# Mutating a nanobody against an archaeal CARD domain-containing protein

The binder covers a surface of loops and neighboring helices on a CARD domain-containing protein from an unclassified Candidatus Bathyarchaeota archaeon. All structures and binding effects here are computed predictions, not measurements.

Target, possibly one domain of the protein: MARGERRRLLEGIVVLIRDTTWKCGRVERTVLEFLRNDIKGRGRARIKDMLERLEADGHKRSEFLDAIKRLEKRRIVKIMMPDSA

Starting nanobody: EVQLVESGGGLVQPGGSLRLSCAASGRSFSTSEMGWFRQAPGKGRELVASISSRGLIPYYPDSVEGRFTISRDNAKRMVYLQMNSLRAEDTAVYYCAAQVRLPSGKFKDYWGQGTQVTVSS

A model of the two together, with the target as the first chain:
């Protein structure tokens, strides 16, 4: 994933649209459990806020962003950007 | 620990319907993610439906979406798979599965013994 794409993803909102942890790795499960356990119960989070709350920095940040993209490829989550293109 | 027993498999014509049932016993059913997998000869197990303990947004792969429906009844400790518009390629052994969170924070999968579904033209 390109560096600029990672920066743009930080401003996005990840939304749970198909709720499964089957065939998911550890980092993917952590993202999904975060979305499932949101007290507000909406199954969505700003990616920047989620990574901050999970204390994901440096190398961990890249791992979580890559996991979110893998979940998006499986249509388990959707990434919504604040700017419409 | 969870025990799972599938039923409802059989022989059906293309375009037909079957409903699979899975009876669960043991602890943690109400908090477990439940799923249906299938395995055709010479292939690996394929996830075909999944439903979380909350049951909000079931998962289906594209190959069965619109044709298969998973549901669960926590009071009866049952999971169901409604299969409509069946095709020959749906022929497989279908397994009920439970994914249980252990105290360690890891997950353990429990499997039934499977029920054969055969779609014969």
């Amino acid at each position: 994933m390109a560096r600029g794409e990672r920066r743009r993803l930080l401003e996005g909102i990840v939304v749970l649209i198909r709720d499964t942890t089957w065939k998911c790795g550890r980092v993917e499960r952590t993202v999904l459990e975060f979305l499932r356990n949101d007290i507000k119960g909406r199954g969505r989070a700003r990616i920047k806020d989620m990574l901050e709350r999970l204390e994901a920095d440096g190398h961990k940040r890249s791992e979580f962003l890559d996991a979110i993209k893998r979940l998006e490829k499986r249509r388990i989550v959707k990434i919504m950007m604040p700017d419409s293109a | 620990e969870v025990q799972l027993v599938e039923s409802g498999g059989g022989l059906v014509q293309p375009g037909g319907s079957l409903r699979l049932s899975c009876a669960a016993s043991g602890r943690s059913f109400s908090t477990s993610e439940m799923g249906w997998f299938r395995q055709a000869p010479g292939k690996g197990r394929e996830l075909v439906a999944s439903i979380s303990s909350r049951g909000l947004i079931p998962y289906y792969p594209d190959s069965v979406e619109g044709r298969f429906t998973i549901s669960r009844d926590n009071a009866k400790r049952m999971v169901y798979l409604q299969m409509n518009s069946l095709r020959a390629e749906d022929t497989a052994v279908y397994y009920c599965a439970a994914q249980v969170r252990l105290p360690s924070g890891k997950f353990k999968d429990y499997w039934g013994q499977g029920t054969q579904v055969t779609v014969s033209s």

Residues are numbered sequentially along each chain, without an antibody numbering scheme. Each mutant is built from and compared with the template, the best design so far.

## Mutant 1

Q: Are Gly35 to Gln and Ile57 to Gln tolerated without loss of predicted affinity?

A: No, predicted affinity falls, and no reliable pose emerges. In the template, Gly35 in CDR1 grazes target Trp22, while Ile57 in CDR2 packs against target Ile17. Glutamine could crowd the first site or be too polar for the second.

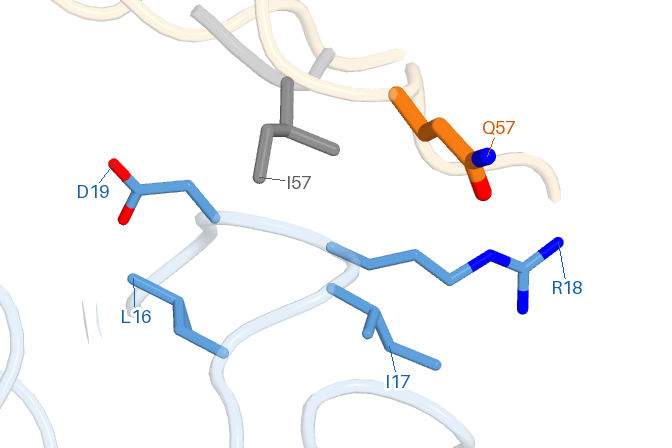
Ile57 to Gln near target Ile17 and Asp19, with the old side chain gray, the new one orange and target residues blue. The close-ups each come from a single predicted structure, whose polar contacts are dashed; the text goes by what most predictions agree on, which may be fewer bonds.

## Mutant 2

Q: Is the variant with Gly35 to Leu and Arg101 to Tyr worth pursuing for predicted binding?

A: No, it is predicted to bind worse and has no dependable pose. Tyrosine cannot keep the salt bridge from CDR3's Arg101 to target Glu33, and leucine may be too bulky beside target Trp22. Either could be responsible.

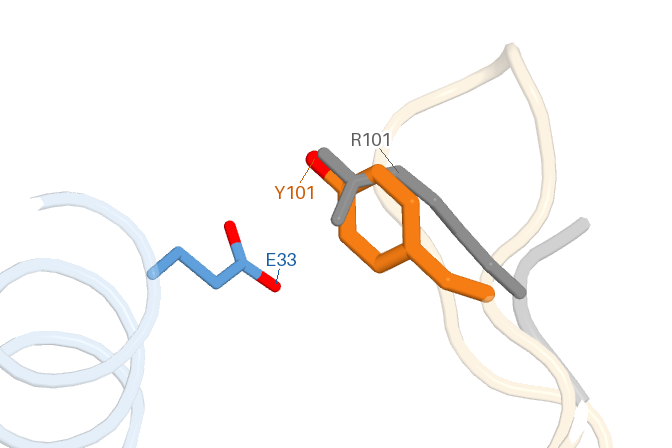
Arg101 to Tyr, overlaid on the template's pose, beside target Glu33.

## Mutant 3

Q: If Ser50 to Glu and Tyr59 to Pro were adopted, would the models favor keeping them?

A: No, modeled binding declines and the pose becomes uncertain. In CDR2, Ser50 had hydrogen-bonded to target Thr20, and Tyr59 had rested against target Arg18, Thr20 and Ile76. Glutamate may be too long, while proline removes the aromatic ring and could distort the strand.

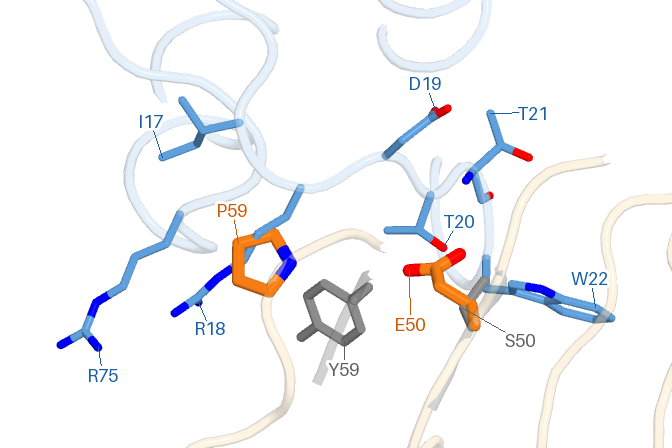
Ser50 to Glu and Tyr59 to Pro, overlaid on the template's pose, near target Arg18 and Thr20.

## Mutant 4

Q: Does Phe107 to Tyr reduce predicted affinity?

A: No, predicted affinity seems steady, so the template stays. This CDR3 ring still lies against target Arg29 and gains a hydrogen bond to target Glu33. Binder Gln99 loses its bond to Arg29, perhaps canceling the gain.

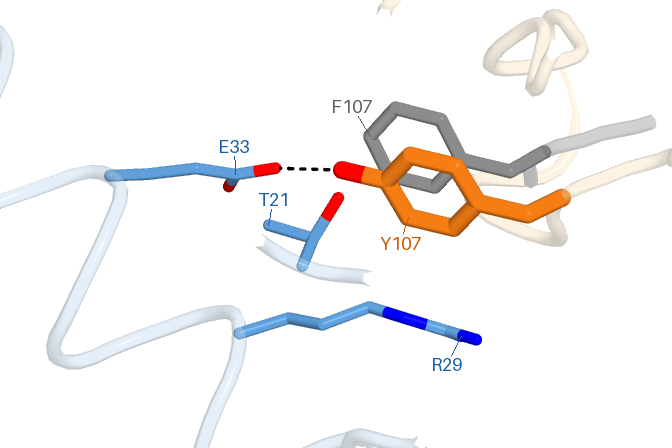
Phe107 to Tyr near target Arg29 and Glu33.

## Mutant 5

Q: Is Arg54 to Gly tolerated without loss of predicted affinity?

A: Yes, predicted affinity is about unchanged, though the mutation is not adopted. CDR2 loses a hydrogen bond to the backbone of target Arg36, while binder Glu33 gains packing against target Thr21. The arginine appears dispensable in this pose.

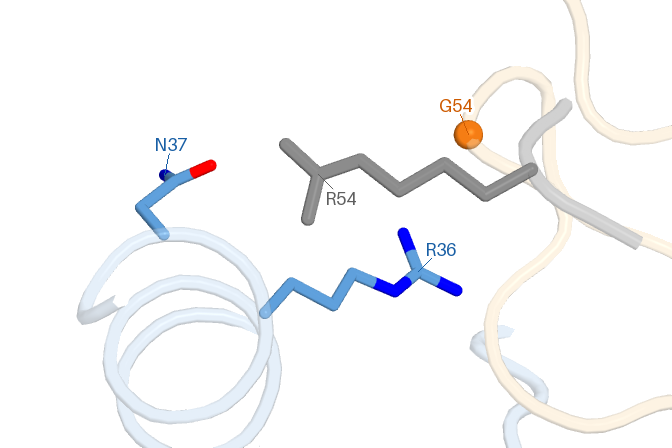
Arg54 to Gly near target Arg36 and Asn37.

## Mutant 6

Q: Is the variant with Ser50 to Thr and Tyr59 to Trp worth pursuing for predicted binding?

A: No, it is expected to bind worse, with no convincing pose. Both mutations preserve the general chemistry but add bulk beside target Thr20, which suggests limited room there.

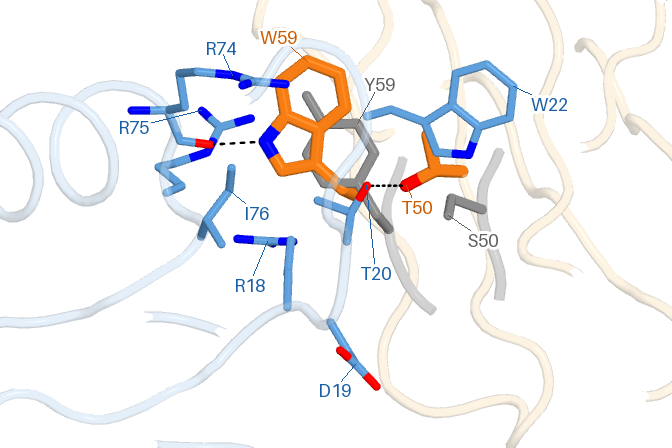
Ser50 to Thr and Tyr59 to Trp near target Arg18, Thr20 and Ile76.

## Mutant 7

Q: If Tyr59 to Gln were adopted, would the models favor keeping it?

A: No, computed binding declines, and the binder cannot be placed with confidence. This lone mutation shows that position 59 matters. Flexible glutamine probably cannot replace the ring's broad contact with target Arg18, Thr20 and Ile76.

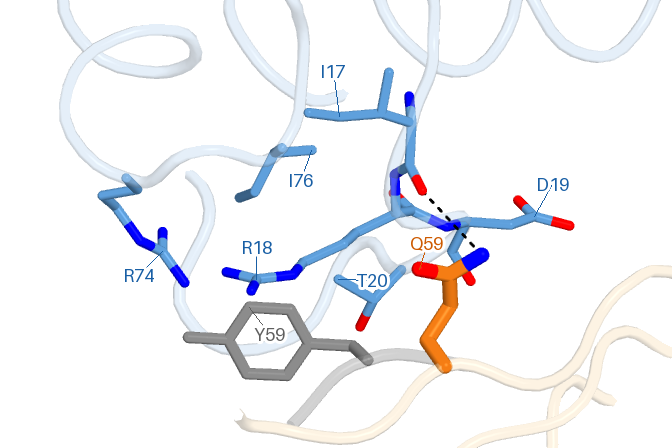
Tyr59 to Gln near target Arg18, Thr20 and Ile76.

## Mutant 8

Q: Does Gly35 to Ala reduce predicted affinity?

A: No, predicted affinity seems to increase, and this becomes the template. Alanine packs against target Trp22, which glycine only brushed. Binder Ser50 also gains contact with Trp22, although binder Glu33 loses hydrogen bonds to target Thr20 and Thr21. A methyl group plausibly fills a gap too small for glutamine or leucine.

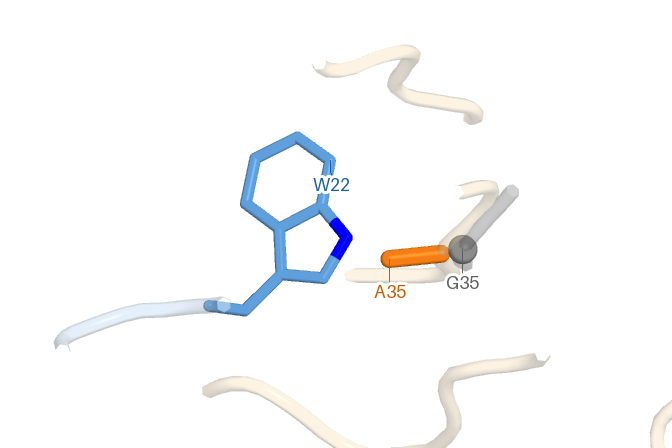
Gly35 to Ala beside target Trp22.

## Mutant 9

Q: Are Glu33 to Trp and Tyr59 to Gln tolerated without loss of predicted affinity?

A: No, predicted affinity drops sharply, leaving no reliable pose. Tryptophan in CDR1 cannot form binder Glu33's salt bridge with target Arg36. Gln59 was already unfavorable alone, so tryptophan's share is unclear.

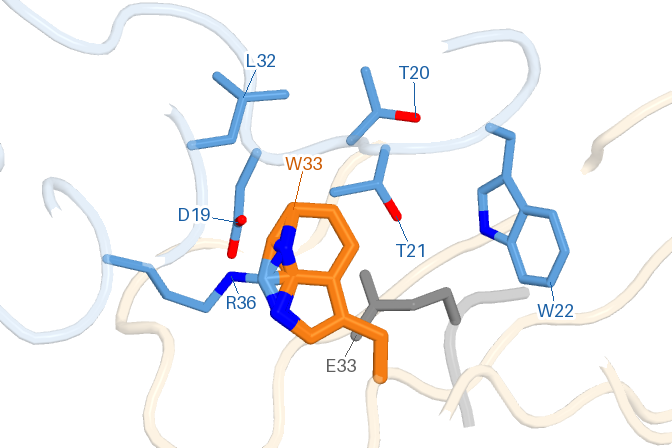
Glu33 to Trp in the binder, near target Trp22 and Arg36.

## Mutant 10

Q: Is the Tyr59 to Phe variant worth pursuing for predicted binding?

A: No, it is predicted to bind worse. Phenylalanine meets the same target residues, Arg18, Thr20 and Ile76, so the contacts do not explain the loss. The hydroxyl seems to matter as well as the ring.

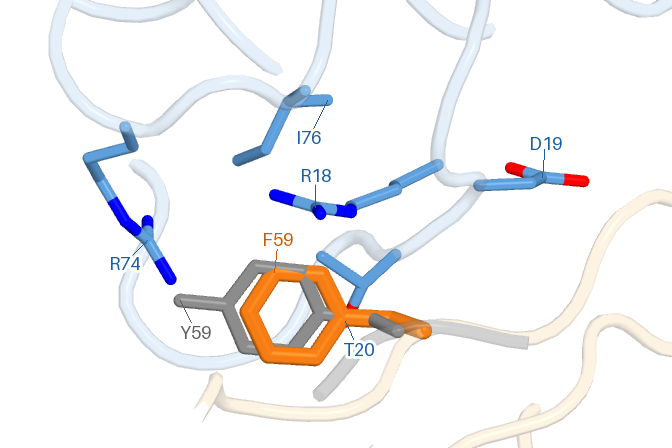
Tyr59 to Phe near target Arg18, Thr20 and Ile76.

## Mutant 11

Q: If Ala35 to Gly and Gln99 to Glu were adopted, would the models favor keeping them?

A: No, modeled binding declines steeply and the pose is unresolved. Gln99 in CDR3 had hydrogen-bonded to target Thr21 and, like Ala35, packed against target Trp22. This mutant differs from the starting design only by Glu99, which implicates it in the lost pose. Burying a charge beside Trp22 may be costly.

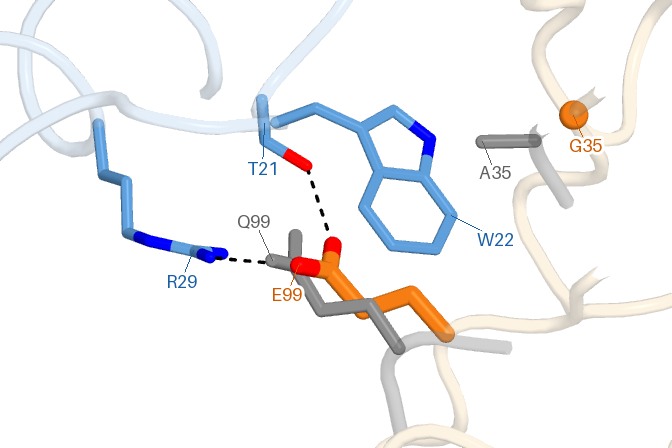
Ala35 to Gly and Gln99 to Glu near target Thr21 and Trp22.

## Mutant 12

Q: Do Gly55 to Asp and Phe107 to Tyr reduce predicted affinity?

A: No, predicted affinity seems to increase, and both enter the template. The pose shifts: the ring at 107 leaves target Arg29 to lie against target Asp19 and Thr21, hydrogen-bonding to Asp19. Binder Glu33 switches its salt bridge from target Arg36 to Arg18, and binder Ser50 releases target Thr20.

Position 55 in CDR2 makes no lasting target contact before or after, though aspartate might suit this arginine-rich surface from a distance. Tyr107 alone was neutral earlier, so the gain may depend on the combination.

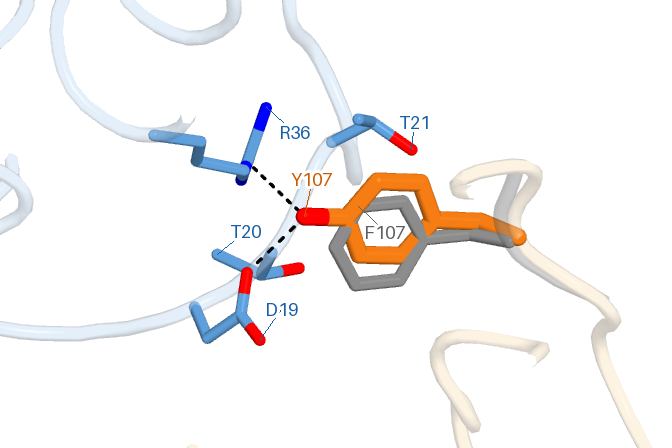
Phe107 to Tyr near target Asp19 and Thr21, with the old binder overlaid on the new pose.

## Mutant 13

Q: Are Ala35 to Gly and Ser50 to Asp tolerated without loss of predicted affinity?

A: Yes, predicted affinity even improves, and the template takes both. Ser50 had hydrogen-bonded to target Arg18 in the shifted pose. Aspartate forms salt bridges with target Arg18 and Arg74 and packs against target Trp22, while binder Ile57 gains contact with target Arg75.

Gly35 again only skims Trp22. Charge pairing plausibly outweighs that lost packing, or glycine may make room for aspartate; neither mutation is tested alone here.

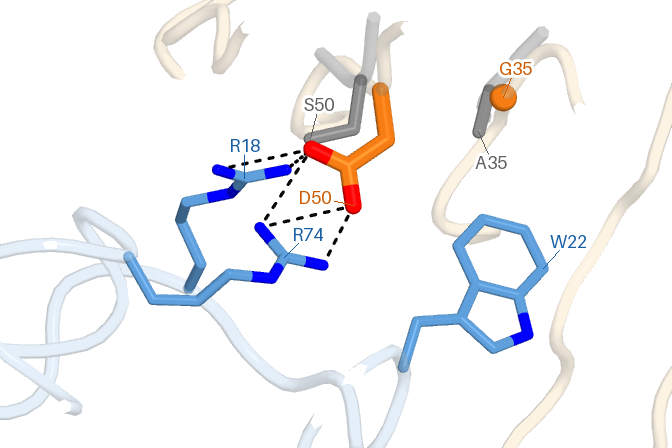
Ser50 to Asp and Ala35 to Gly near target Arg18, Trp22 and Arg74.

## Mutant 14

Q: Is the variant with Met34 to Leu and Tyr59 to Gln worth pursuing for predicted binding?

A: No, it is expected to bind much worse. Position 34 in CDR1 hardly reaches target Trp22 with either residue. Tyr59 had packed against target Arg74; glutamine keeps that contact, bonds to Arg74's backbone and reaches target Arg18.

However, binder Asp50 loses its salt bridge to Arg74, and binder Ile57 and Pro58 lose contacts with target Ile17 and Arg75, respectively. Tyrosine may hold this region in place, though Leu34 could contribute to the loss.

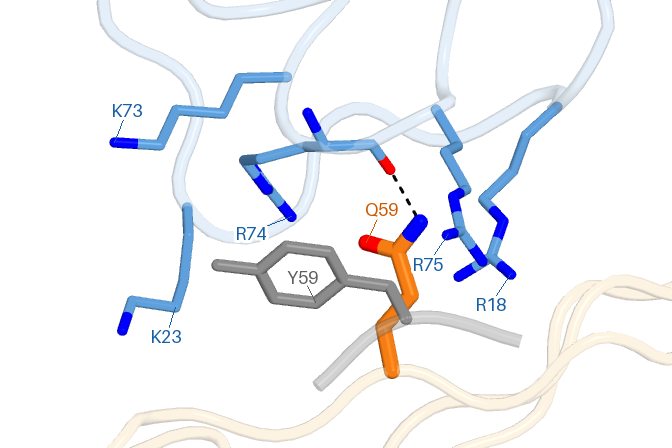
Tyr59 to Gln near target Arg18, Arg74 and Arg75.

## Mutant 15

Q: If Pro58 to Leu and Asp109 to Tyr were adopted, would the models favor keeping them?

A: No, computed binding declines greatly, with no trustworthy pose. Pro58 in CDR2 had made a backbone hydrogen bond to target Arg75, and Asp109 in CDR3 had both packed against and hydrogen-bonded to target Trp22. Leucine might loosen the backbone, or tyrosine might crowd Trp22.

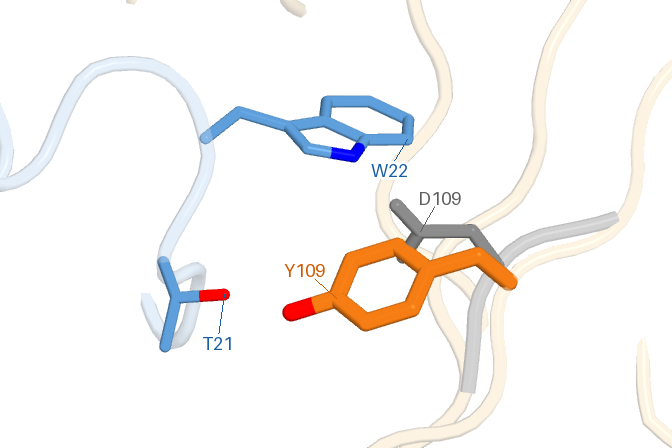
Asp109 to Tyr, overlaid on the template's pose, near target Thr21 and Trp22.

## Mutant 16

Q: Do Ala97 to Val and Arg101 to Gln reduce predicted affinity?

A: Yes, predicted affinity seems to decrease markedly. Arg101 had formed a salt bridge with target Asp19 and packed against target Arg36 despite their like charges; glutamine scarcely reaches either. Valine in CDR3 retains alanine's contact with target Trp22. The lost salt bridge is a plausible cause, but valine's extra bulk cannot be excluded.

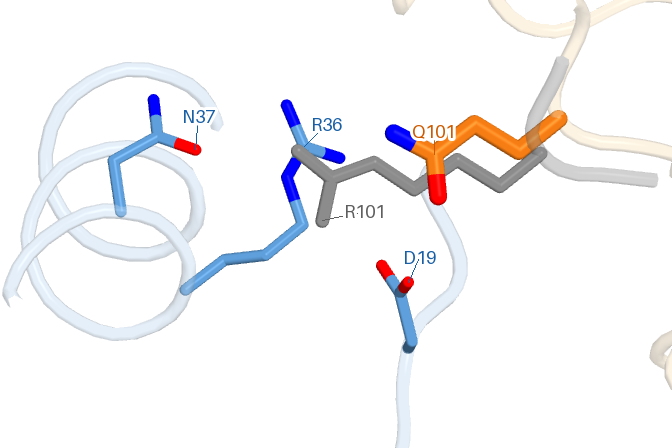
Arg101 to Gln near target Asp19 and Arg36.

## What the target wants

The best design is mutant 13, predicted to bind far better than the start, with a confidently modeled interface. It carries Ser50 to Asp, Gly55 to Asp and Phe107 to Tyr, with position 35 back at glycine.

Final nanobody: EVQLVESGGGLVQPGGSLRLSCAASGRSFSTSEMGWFRQAPGKGRELVADISSRDLIPYYPDSVEGRFTISRDNAKRMVYLQMNSLRAEDTAVYYCAAQVRLPSGKYKDYWGQGTQVTVSS

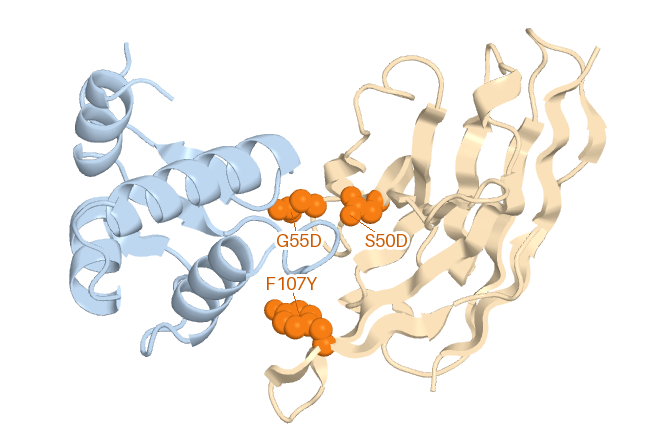
The final complex, with the target pale blue, the binder pale orange and side chains that differ from the start as orange spheres.

The predictions favor a close fit around target Trp22, supplied by binder Glu33, framework Phe37, Asp50, Ala97, Gln99 and Asp109. Position 35 suits glycine or alanine, depending on its neighbors, and position 99 suits a neutral amide that bonds to target Thr20 and Thr21.

They also favor matched charges: acidic binder residues at 33 and 50 for target Arg18, with Asp50 also reaching Arg74. Target Asp19 pairs with binder Arg101 and the hydrogen-bonding ring of Tyr107. In CDR2, hydrophobic Ile57, the backbone of Pro58 and aromatic Tyr59 hold target Ile17, Arg75 and Arg74, respectively.

The models argue against replacing Tyr59, even with phenylalanine, or placing glutamate at 99. With less certainty, since these mutations came in pairs, they also discourage added bulk around target Trp22 and removing the binder's positive charge at 101.